# Interface mutations in a nanobody designed against L-rhamnose 1-epimerase

Target, a bacterial L-rhamnose 1-epimerase: MSPRAPQRHAFVVGVRPEHRERYLDLHRAVWPQVEQTLREANITNYSIFLTGDTLFAYYEYVGDDHEADLARVAADPVSQEWWTHTDPCQRRIAEERVPGALWQPIDEIWHLS

Starting nanobody: EVQLLESGGGEVQPGGSLRLSCAASGFFTKYDLFSWYRQAPGKQREWVSVIAGESVTFYAESVKGRFTISRDNAKNTLYLQMSSLRAEDTAVYYCAKRLYGPFSLSDEYWGQGTLVTVKP

Predicted structure:
Amino acid sequence: MSPRAPQRHAFVVGVRPEHRERYLDLHRAVWPQVEQTLREANITNYSIFLTGDTLFAYYEYVGDDHEADLARVAADPVSQEWWTHTDPCQRRIAEERVPGALWQPIDEIWHLS
Amino acid sequence: EVQLLESGGGEVQPGGSLRLSCAASGFFTKYDLFSWYRQAPGKQREWVSVIAGESVTFYAESVKGRFTISRDNAKNTLYLQMSSLRAEDTAVYYCAKRLYGPFSLSDEYWGQGTLVTVKP
């Protein structure tokens, strides 16, 4: 029996230049309960990268039901409060695969394990 | 554009029960997060309950054990079953929908509200 390989997920969003430093400051000390909610949702190897005014997020999912675990994170009241601080710093990109969302999923075109 | 329409409000005696409905137009996805909020006259709107995905629910402490949120995907309808109602539950109740997580609460759509009055 082989362990299930992690699912890999990546996203992009813009950062508003006037709020760039606030965004960086917030992520110097992400609230511990936000971090714990992500861990309980089987999310690991989660990184946010910044170049210019573009943020890239990457995480790996190691659970059994990604959509249910995302719903658990989305429903957490502390995570919702956290996003009221981060959302105003972010800016929608021109090409939206998910209409209305800030973070947009992007395709993985190659992988080496 | 998402349209949300609440119904089921009305007058009820203390200790009574009422079921609110929120009919949603448009597209449902697995990532939909649906919430109930309420606003009593002269007070700030407060969060009541949330359902995320098909079954992940949370409740404000003031309503735990008395209110149950649910959804019926075949009918595109969100419900709030309220029991053991108290005078302090009197408020206009709103449903709301968000489009995506776990990174953001961008674009939340709101209904017009339905009035619940619990008589003194």
């Amino acid at each position: 029996m082989s362990p299930r390989a992690p699912q890999r997920h990546a996203f992009v969003v813009g950062v508003r230049p006037e709020h760039r430093e606030r965004y960086l400051d917030l992520h110097r000390a992400v609230w511990p309960q936000v971090e714990q909610t992500l861990r309980e949702a089987n999310i690991t190897n989660y990184s946010i990268f910044l170049t210019g005014d573009t943020l890239f997020a990457y995480y790996e999912y190691v659970g059994d039901d990604h959509e249910a675990d995302l719903a658990r994170v989305a429903a957490d009241p502390v995570s919702q409060e956290w996003w009221t601080h981060t959302d105003p710093c972010q800016r929608r990109i021109a090409e939206e695969r998910v209409p209305g969302a800030l973070w947009q999923p992007i395709d993985e075109i190659w992988h080496l394990s | 554009e998402v349209q949300l329409l609440e119904s089921g409000g009305g007058e009820v005696q203390p200790g009574g029960s009422l079921r609110l409905s929120c009919a949603a137009s448009g597209f449902f996805t697995k990532y939909d997060l649906f919430s109930w909020y309420r606003q009593a006259p002269g007070k700030q709107r407060e969060w009541v309950s949330v359902i995320a995905g098909e079954s992940v629910t949370f409740y404000a402490e003031s309503v735990k054990g008395r209110f149950t949120i649910s959804r019926d995907n075949a009918k595109n309808t969100l419900y709030l079953q309220m029991s053991s109602l108290r005078a302090e539950d009197t408020a206009v109740y709103y449903c709301a929908k968000r489009l995506y997580g776990p990174f953001s609460l961008s674009d939340e759509y709101w209904g017009q509200g339905t009035l619940v009055t619990v008589k003194p």

The site comprised target helices bearing Ala71, Ala74, Ala75, Trp83 and Asp87, a loop around Leu102, and the aromatic residues Tyr46 and Tyr59. Numbering runs sequentially along each chain, without an antibody scheme.

All structures and binding effects were computational predictions, not measurements. Each variant was built on and compared with the template, the best design so far, and only improvements were carried forward. Mutated residues belong to the binder and their contact partners to the target.

## p.Ser106Arg

In CDR3, Ser106 lay against Leu102 and made a backbone hydrogen bond to Asp87. With p.Ser106Arg in place, predicted binding fell. No reliable pose emerged; arginine may have been too large here.

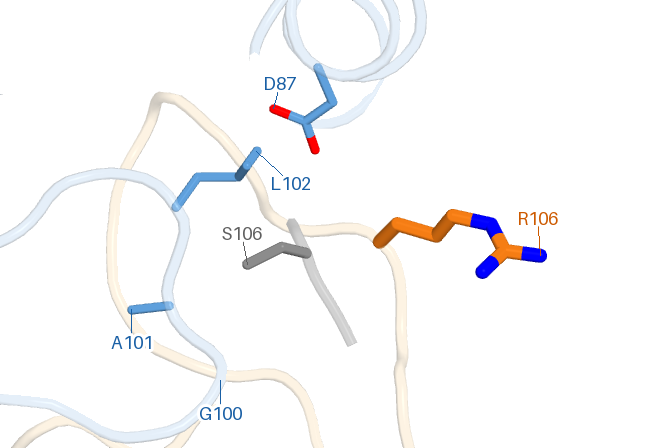
p.Ser106Arg overlaid on the template pose near Asp87 and Leu102, with the old side chain gray, the new orange and target residues blue. Throughout, dashed lines are the polar contacts of just the one model drawn; a bond that most other predictions lack is treated as absent in the text.

## p.Val56Gln

Val56 in CDR2 rested against Arg72. With glutamine substituted, computed affinity decreased. The binder could not be placed with confidence, so loss of nonpolar packing is only a possible cause.

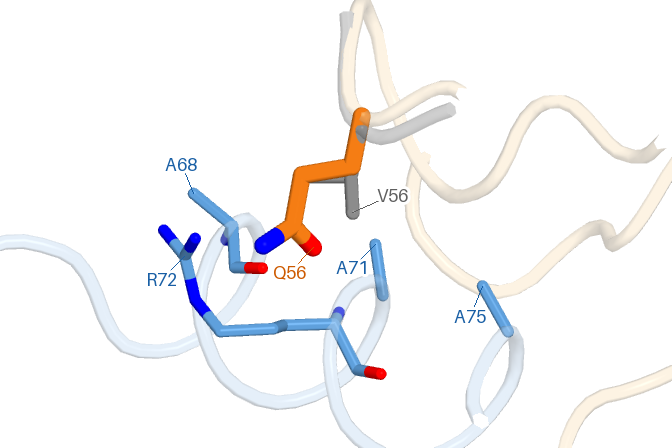
p.Val56Gln overlaid on the template pose near target Ala71 and Arg72.

## p.Val50Tyr

Val50 in CDR2 contacted Ala75. Were p.Val50Tyr adopted, the target would be expected to be held more weakly. The pose was uncertain, but a ring may have crowded the helix.

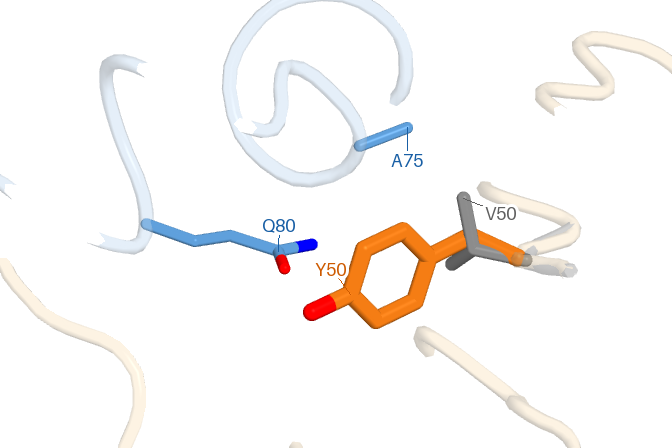
p.Val50Tyr overlaid on the template pose near target Ala75 and Gln80.

## p.Gly101Phe

Gly101 in CDR3 only grazed Leu70. The prediction for p.Gly101Phe was far better, and this variant became the template. The ring packed against Phe11, Val98, Ala101 and Pro105, while binder Tyr100 gained contact with Ala71. Phenylalanine probably buried a hydrophobic patch that glycine could not reach.

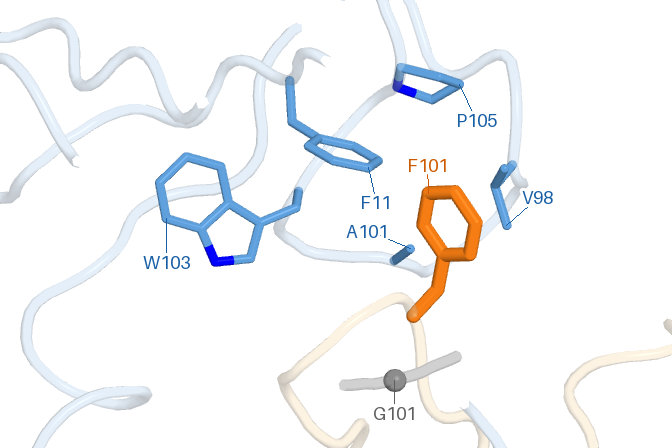
p.Gly101Phe among target Phe11, Val98, Ala101 and Pro105.

## p.Lys30Ser

Lys30 in CDR1 formed a salt bridge with Glu67. After p.Lys30Ser, the binder showed roughly the template's predicted affinity. Serine hydrogen-bonded to the same glutamate, suggesting that the charge pairing was dispensable.

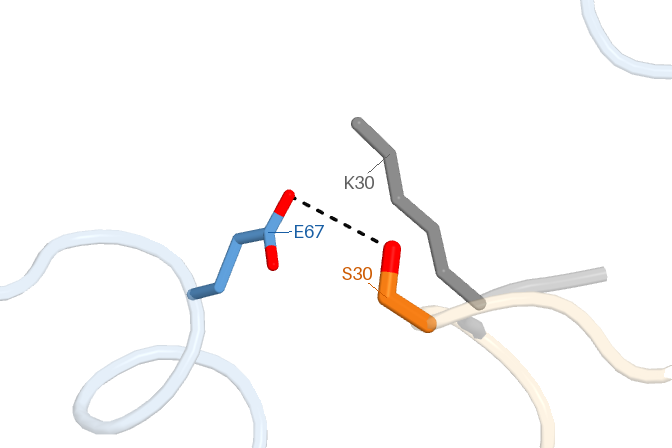
p.Lys30Ser beside target Glu67.

## p.Phe103Tyr

Phe103 in CDR3 sat among Leu38, Ile43, Tyr46, Tyr59, Leu70, Val73 and Trp83. Against the template, p.Phe103Tyr was predicted to bind far more weakly. Tyrosine kept the backbone hydrogen bond to Trp83 but packed only against Tyr46 and Trp103. The hydrophobic pocket presumably could not accommodate the hydroxyl.

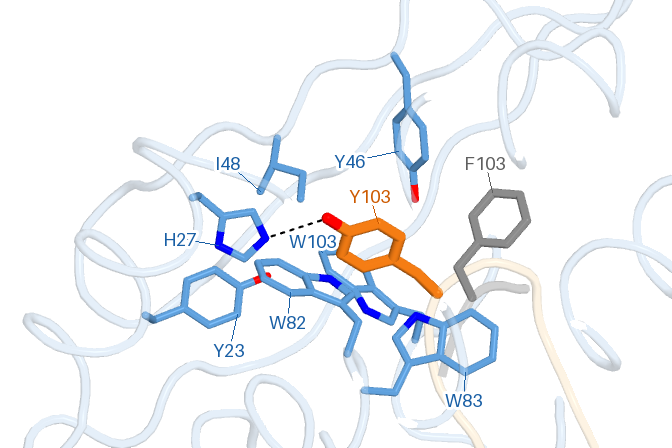
p.Phe103Tyr with target Tyr46, Trp83 and Trp103.

## p.Ala52Val and p.Glu108Pro

Ala52 in CDR2 touched Ala71, whereas Glu108 in CDR3 had no stable partner. With p.Ala52Val and p.Glu108Pro in place, modelled binding fell. Val52 still met Ala71 and Pro108 remained unengaged, but binder Pro102 lost Leu70. Either added bulk or a stiffer loop could have been responsible.

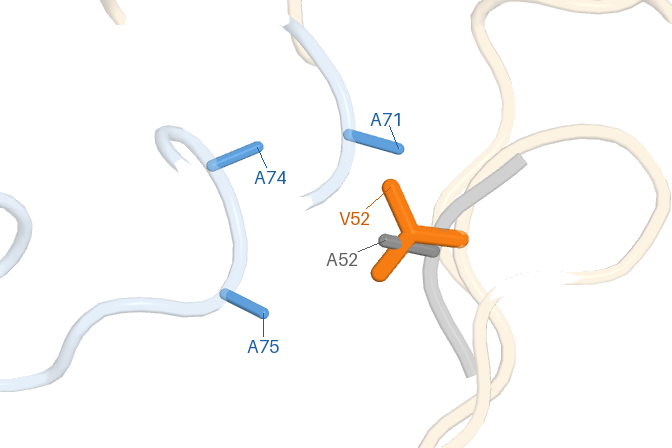
p.Ala52Val facing target Ala71, Ala74 and Ala75.

## p.Phe58Tyr

Phe58 in CDR2 lay on Ala75. With tyrosine substituted, predicted affinity increased, and the mutation joined the template. Tyr58 also lay on Ala75, so the contacts did not explain the gain.

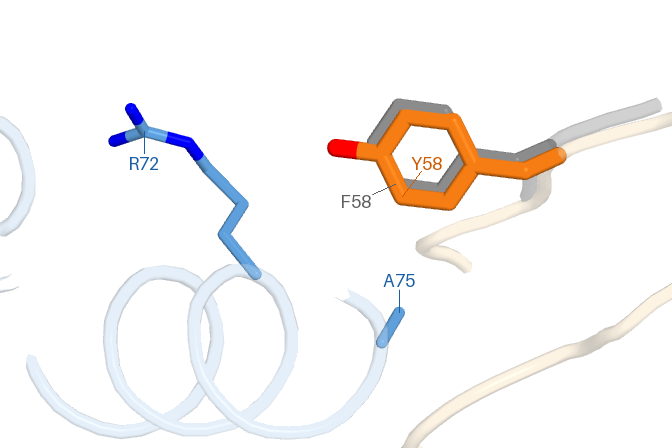
p.Phe58Tyr near target Arg72 and Ala75.

## p.Arg98Met

Arg98 in CDR3 made no persistent target contact. Were p.Arg98Met adopted, the predicted hold on the target would be far weaker. Met98 was likewise unengaged. Binder Ser106 gained a hydrogen bond to the Leu102 backbone, but Lys30 lost its salt bridge and Tyr100 lost Ala71, suggesting an indirect effect on loop conformation.

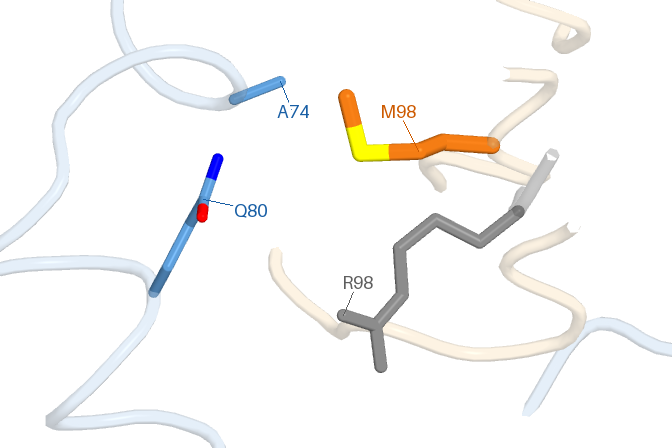
p.Arg98Met with target Ala74 and Gln80.

## p.Tyr100Trp

Tyr100 in CDR3 covered Leu70, Ala71 and Ala74. The computed verdict on p.Tyr100Trp was far worse. Tryptophan kept those partners, but binder Pro102 lost Tyr59. The larger ring may have displaced the neighbouring stretch of loop.

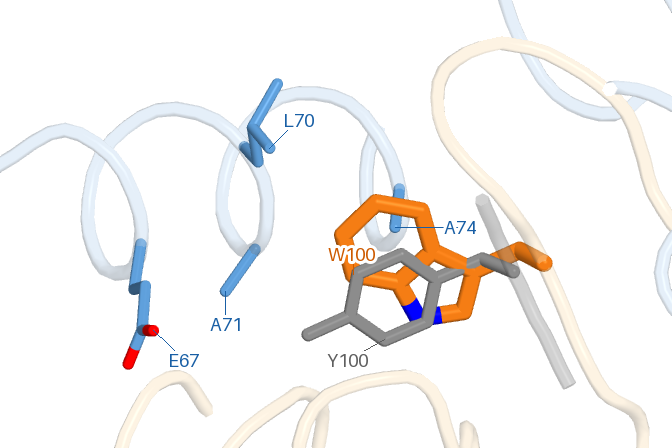
p.Tyr100Trp against target Leu70, Ala71 and Ala74.

## p.Tyr31Leu

Tyr31 in CDR1 contacted Val98. After p.Tyr31Leu, the binder showed a large loss in predicted affinity. Leucine merely brushed Glu67, and the pose shifted: binder Lys30 and Leu33 lost their partners, while Trp47, Val56 and Tyr58 gained contacts with helix alanines. The tyrosine may have helped orient the binder.

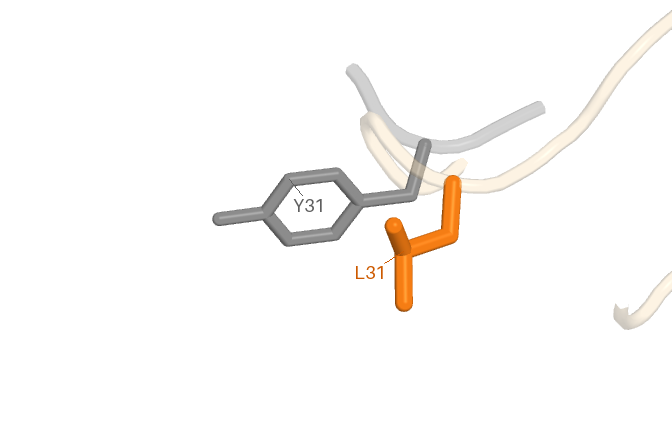
p.Tyr31Leu, with the template overlaid on the variant's pose.

## p.Lys30Gln and p.Val50Ala

Lys30 paired with Glu67, and Val50 now touched Ala75 only lightly. Against the template, p.Lys30Gln with p.Val50Ala was predicted to be far weaker. Without a dependable pose, the loss could not be traced to either mutation.

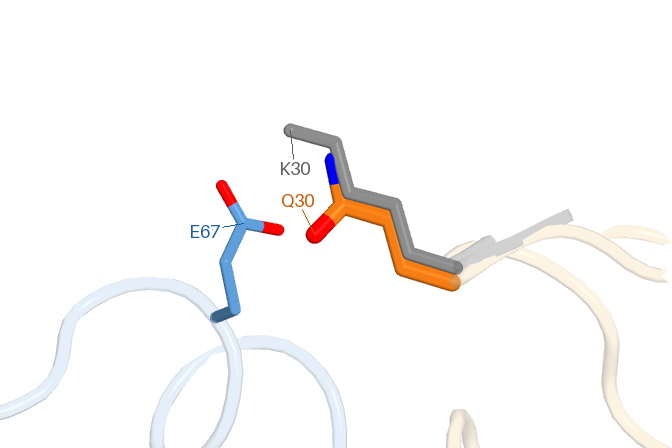
p.Lys30Gln overlaid on the template pose near target Glu67.

## p.Phe34Leu and p.Glu108Pro

Neither Phe34 in CDR1 nor Glu108 consistently touched the target. With p.Phe34Leu and p.Glu108Pro in place, predicted binding stayed about level. Neither replacement engaged the target. Binder Val56 gained Ala68, perhaps offsetting the contacts that Pro102 lost with Tyr59 and Ser104 with Leu102.

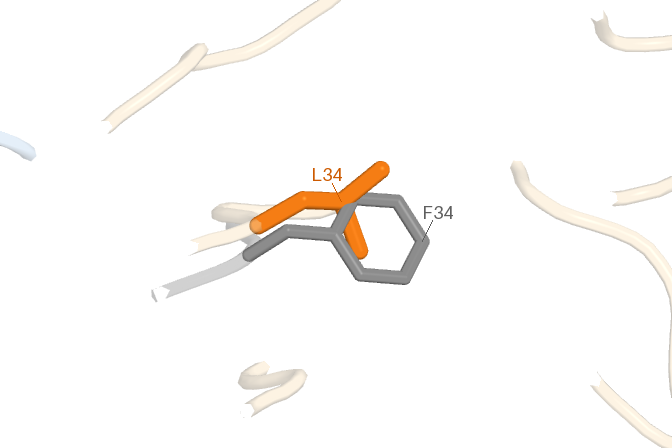
The binder side chains exchanged in p.Phe34Leu.

## p.Phe101Trp

Phe101 occupied the patch formed by Phe11, Val98, Ala101 and Pro105. With tryptophan substituted, computed affinity decreased sharply. The indole retained only Phe11 and Val98, and binder Pro102 lost Tyr59 and Leu70. The patch apparently suited a phenyl ring but not this larger one.

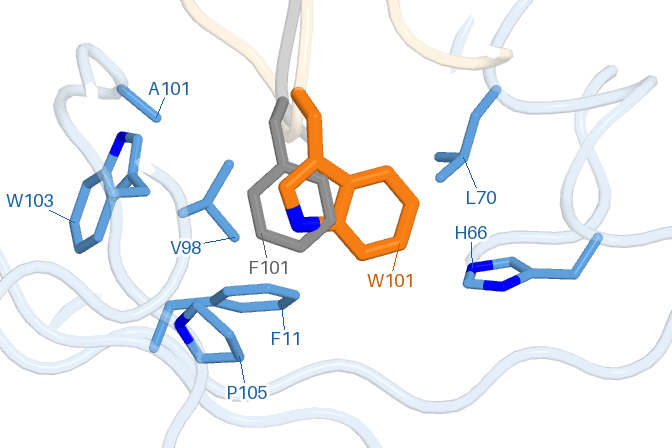
p.Phe101Trp among target Phe11, Val98, Ala101 and Pro105.

## p.Ser104Arg

Ser104 in CDR3 rested on Leu102. Were p.Ser104Arg adopted, a much weaker hold would be expected. Arginine formed a salt bridge with Asp87 and touched Leu102 and Trp103, while binder Phe101 gained Leu70. However, Pro102 lost Tyr59 and Leu70, and Phe103 lost Tyr46. Disturbed hydrophobic packing probably outweighed the new charge pair.

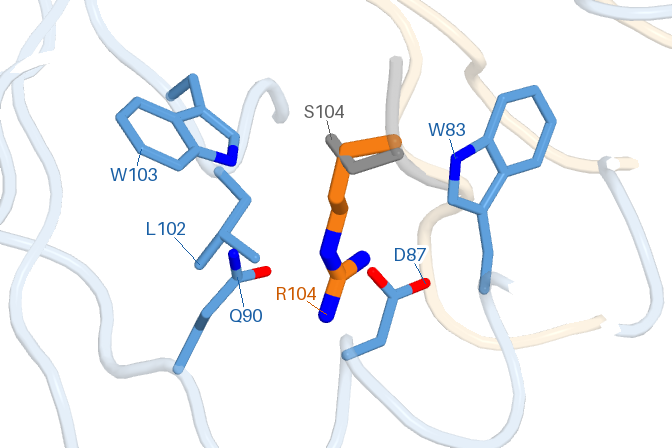
p.Ser104Arg near target Asp87, Leu102 and Trp103.

## p.Tyr58Asn and p.Arg98Met

Tyr58 lay on Ala75, while Arg98 lacked a steady partner. The prediction for p.Tyr58Asn with p.Arg98Met was better, and both entered the template. Asn58 kept the Ala75 contact and hydrogen-bonded to its backbone; Met98 stayed unengaged. Binder Trp47 gained Pro77, Val50 settled on Ala75, and Ser106 hydrogen-bonded to the Gly100 backbone. Because p.Arg98Met alone had been strongly unfavorable, its effect may depend on position 58, although asparagine was never tested alone.

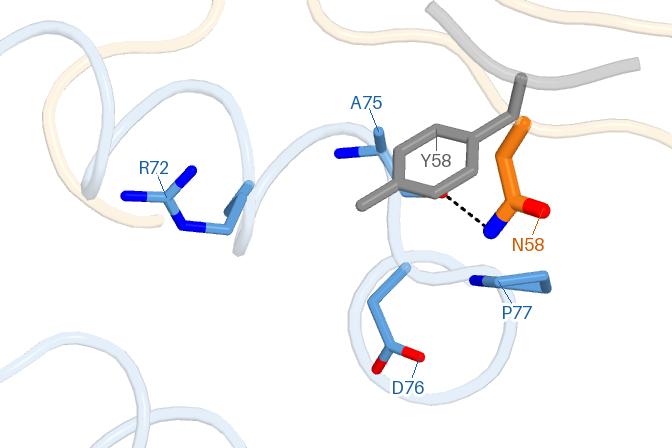
p.Tyr58Asn near target Arg72, Ala75 and Pro77.

## p.Lys30Gln

Lys30 still formed its salt bridge with Glu67. After p.Lys30Gln, modelled affinity was approximately equal to the template's. Glutamine scarcely reached Glu67, but binder Tyr31 packed against that residue and hydrogen-bonded to it, possibly compensating.

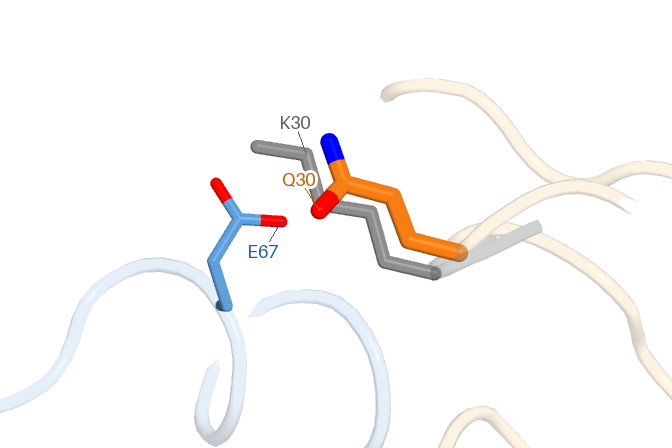
p.Lys30Gln beside target Glu67.

## p.Val50Leu and p.Ser104Tyr

Val50 contacted Ala75, and Ser104 skimmed Trp83, Asp87, Gln90, Leu102 and Trp103. Against the template, p.Val50Leu with p.Ser104Tyr gave far weaker predicted binding. Leu50 kept Ala75, while Tyr104 packed along Ala101 to Trp103 and hydrogen-bonded to the Leu102 backbone. Binder Tyr31 gained Glu67 and Phe101 traded Val98 for Leu70, but Trp47 lost Pro77 and Asn58 its hydrogen bond. Either enlargement may have unseated the binder.

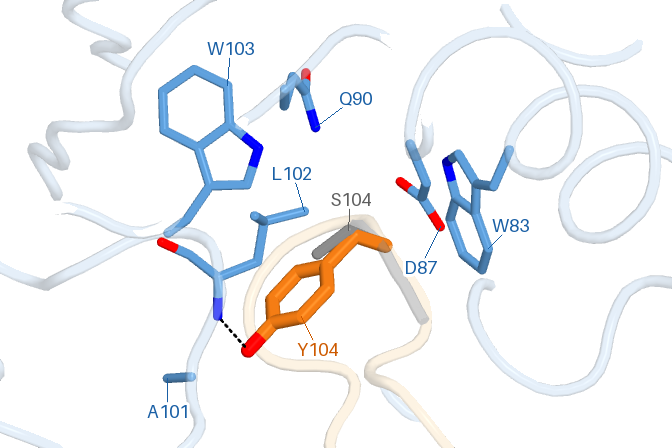
p.Ser104Tyr near target Ala101, Leu102 and Trp103.

## The final design and the target's preferences

The best design combined p.Tyr58Asn (originally Phe58), p.Arg98Met and p.Gly101Phe. Its interface was confidently modelled, and its predicted binding far exceeded that of the start.

Final nanobody: EVQLLESGGGEVQPGGSLRLSCAASGFFTKYDLFSWYRQAPGKQREWVSVIAGESVTNYAESVKGRFTISRDNAKNTLYLQMSSLRAEDTAVYYCAKMLYFPFSLSDEYWGQGTLVTVKP

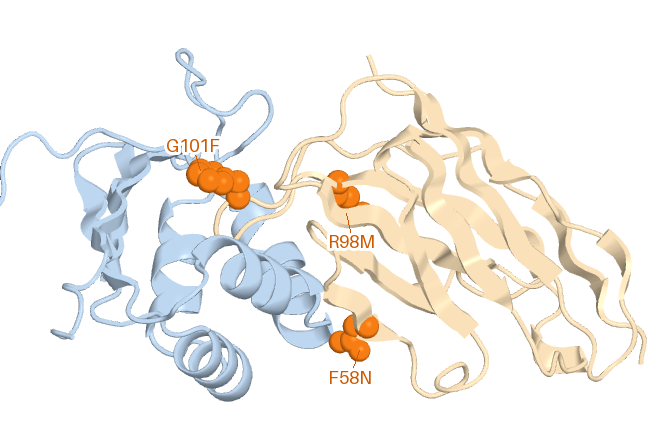
The final complex, with the target pale blue, the binder pale orange and side chains differing from the start as orange spheres.

The predictions favored a closely fitted hydrophobic CDR3: Tyr100 on the target helix, Phe101 on the Phe11 patch, Pro102 against Tyr59 and Leu70, and Phe103 in the pocket beside Trp83. Binder Leu105 and Ser106 added packing and hydrogen bonds involving the backbone. Opposite the alanine-rich helix, the favored side chains were compact: Val50, Ala52 and Val56, together with Asn58 when accompanied by Met98. Tyrosine was preferred over leucine at binder position 31, whereas position 30 tolerated neutral polar residues.

The predictions disfavored tryptophan at binder positions 100 and 101, a hydroxyl on Phe103, glutamine at 56, methionine at 98 alongside Tyr58, and bulky residues at 50, 104 and 106. New contacts, even a salt bridge, did not pay where the existing CDR3 packing was substantially disrupted.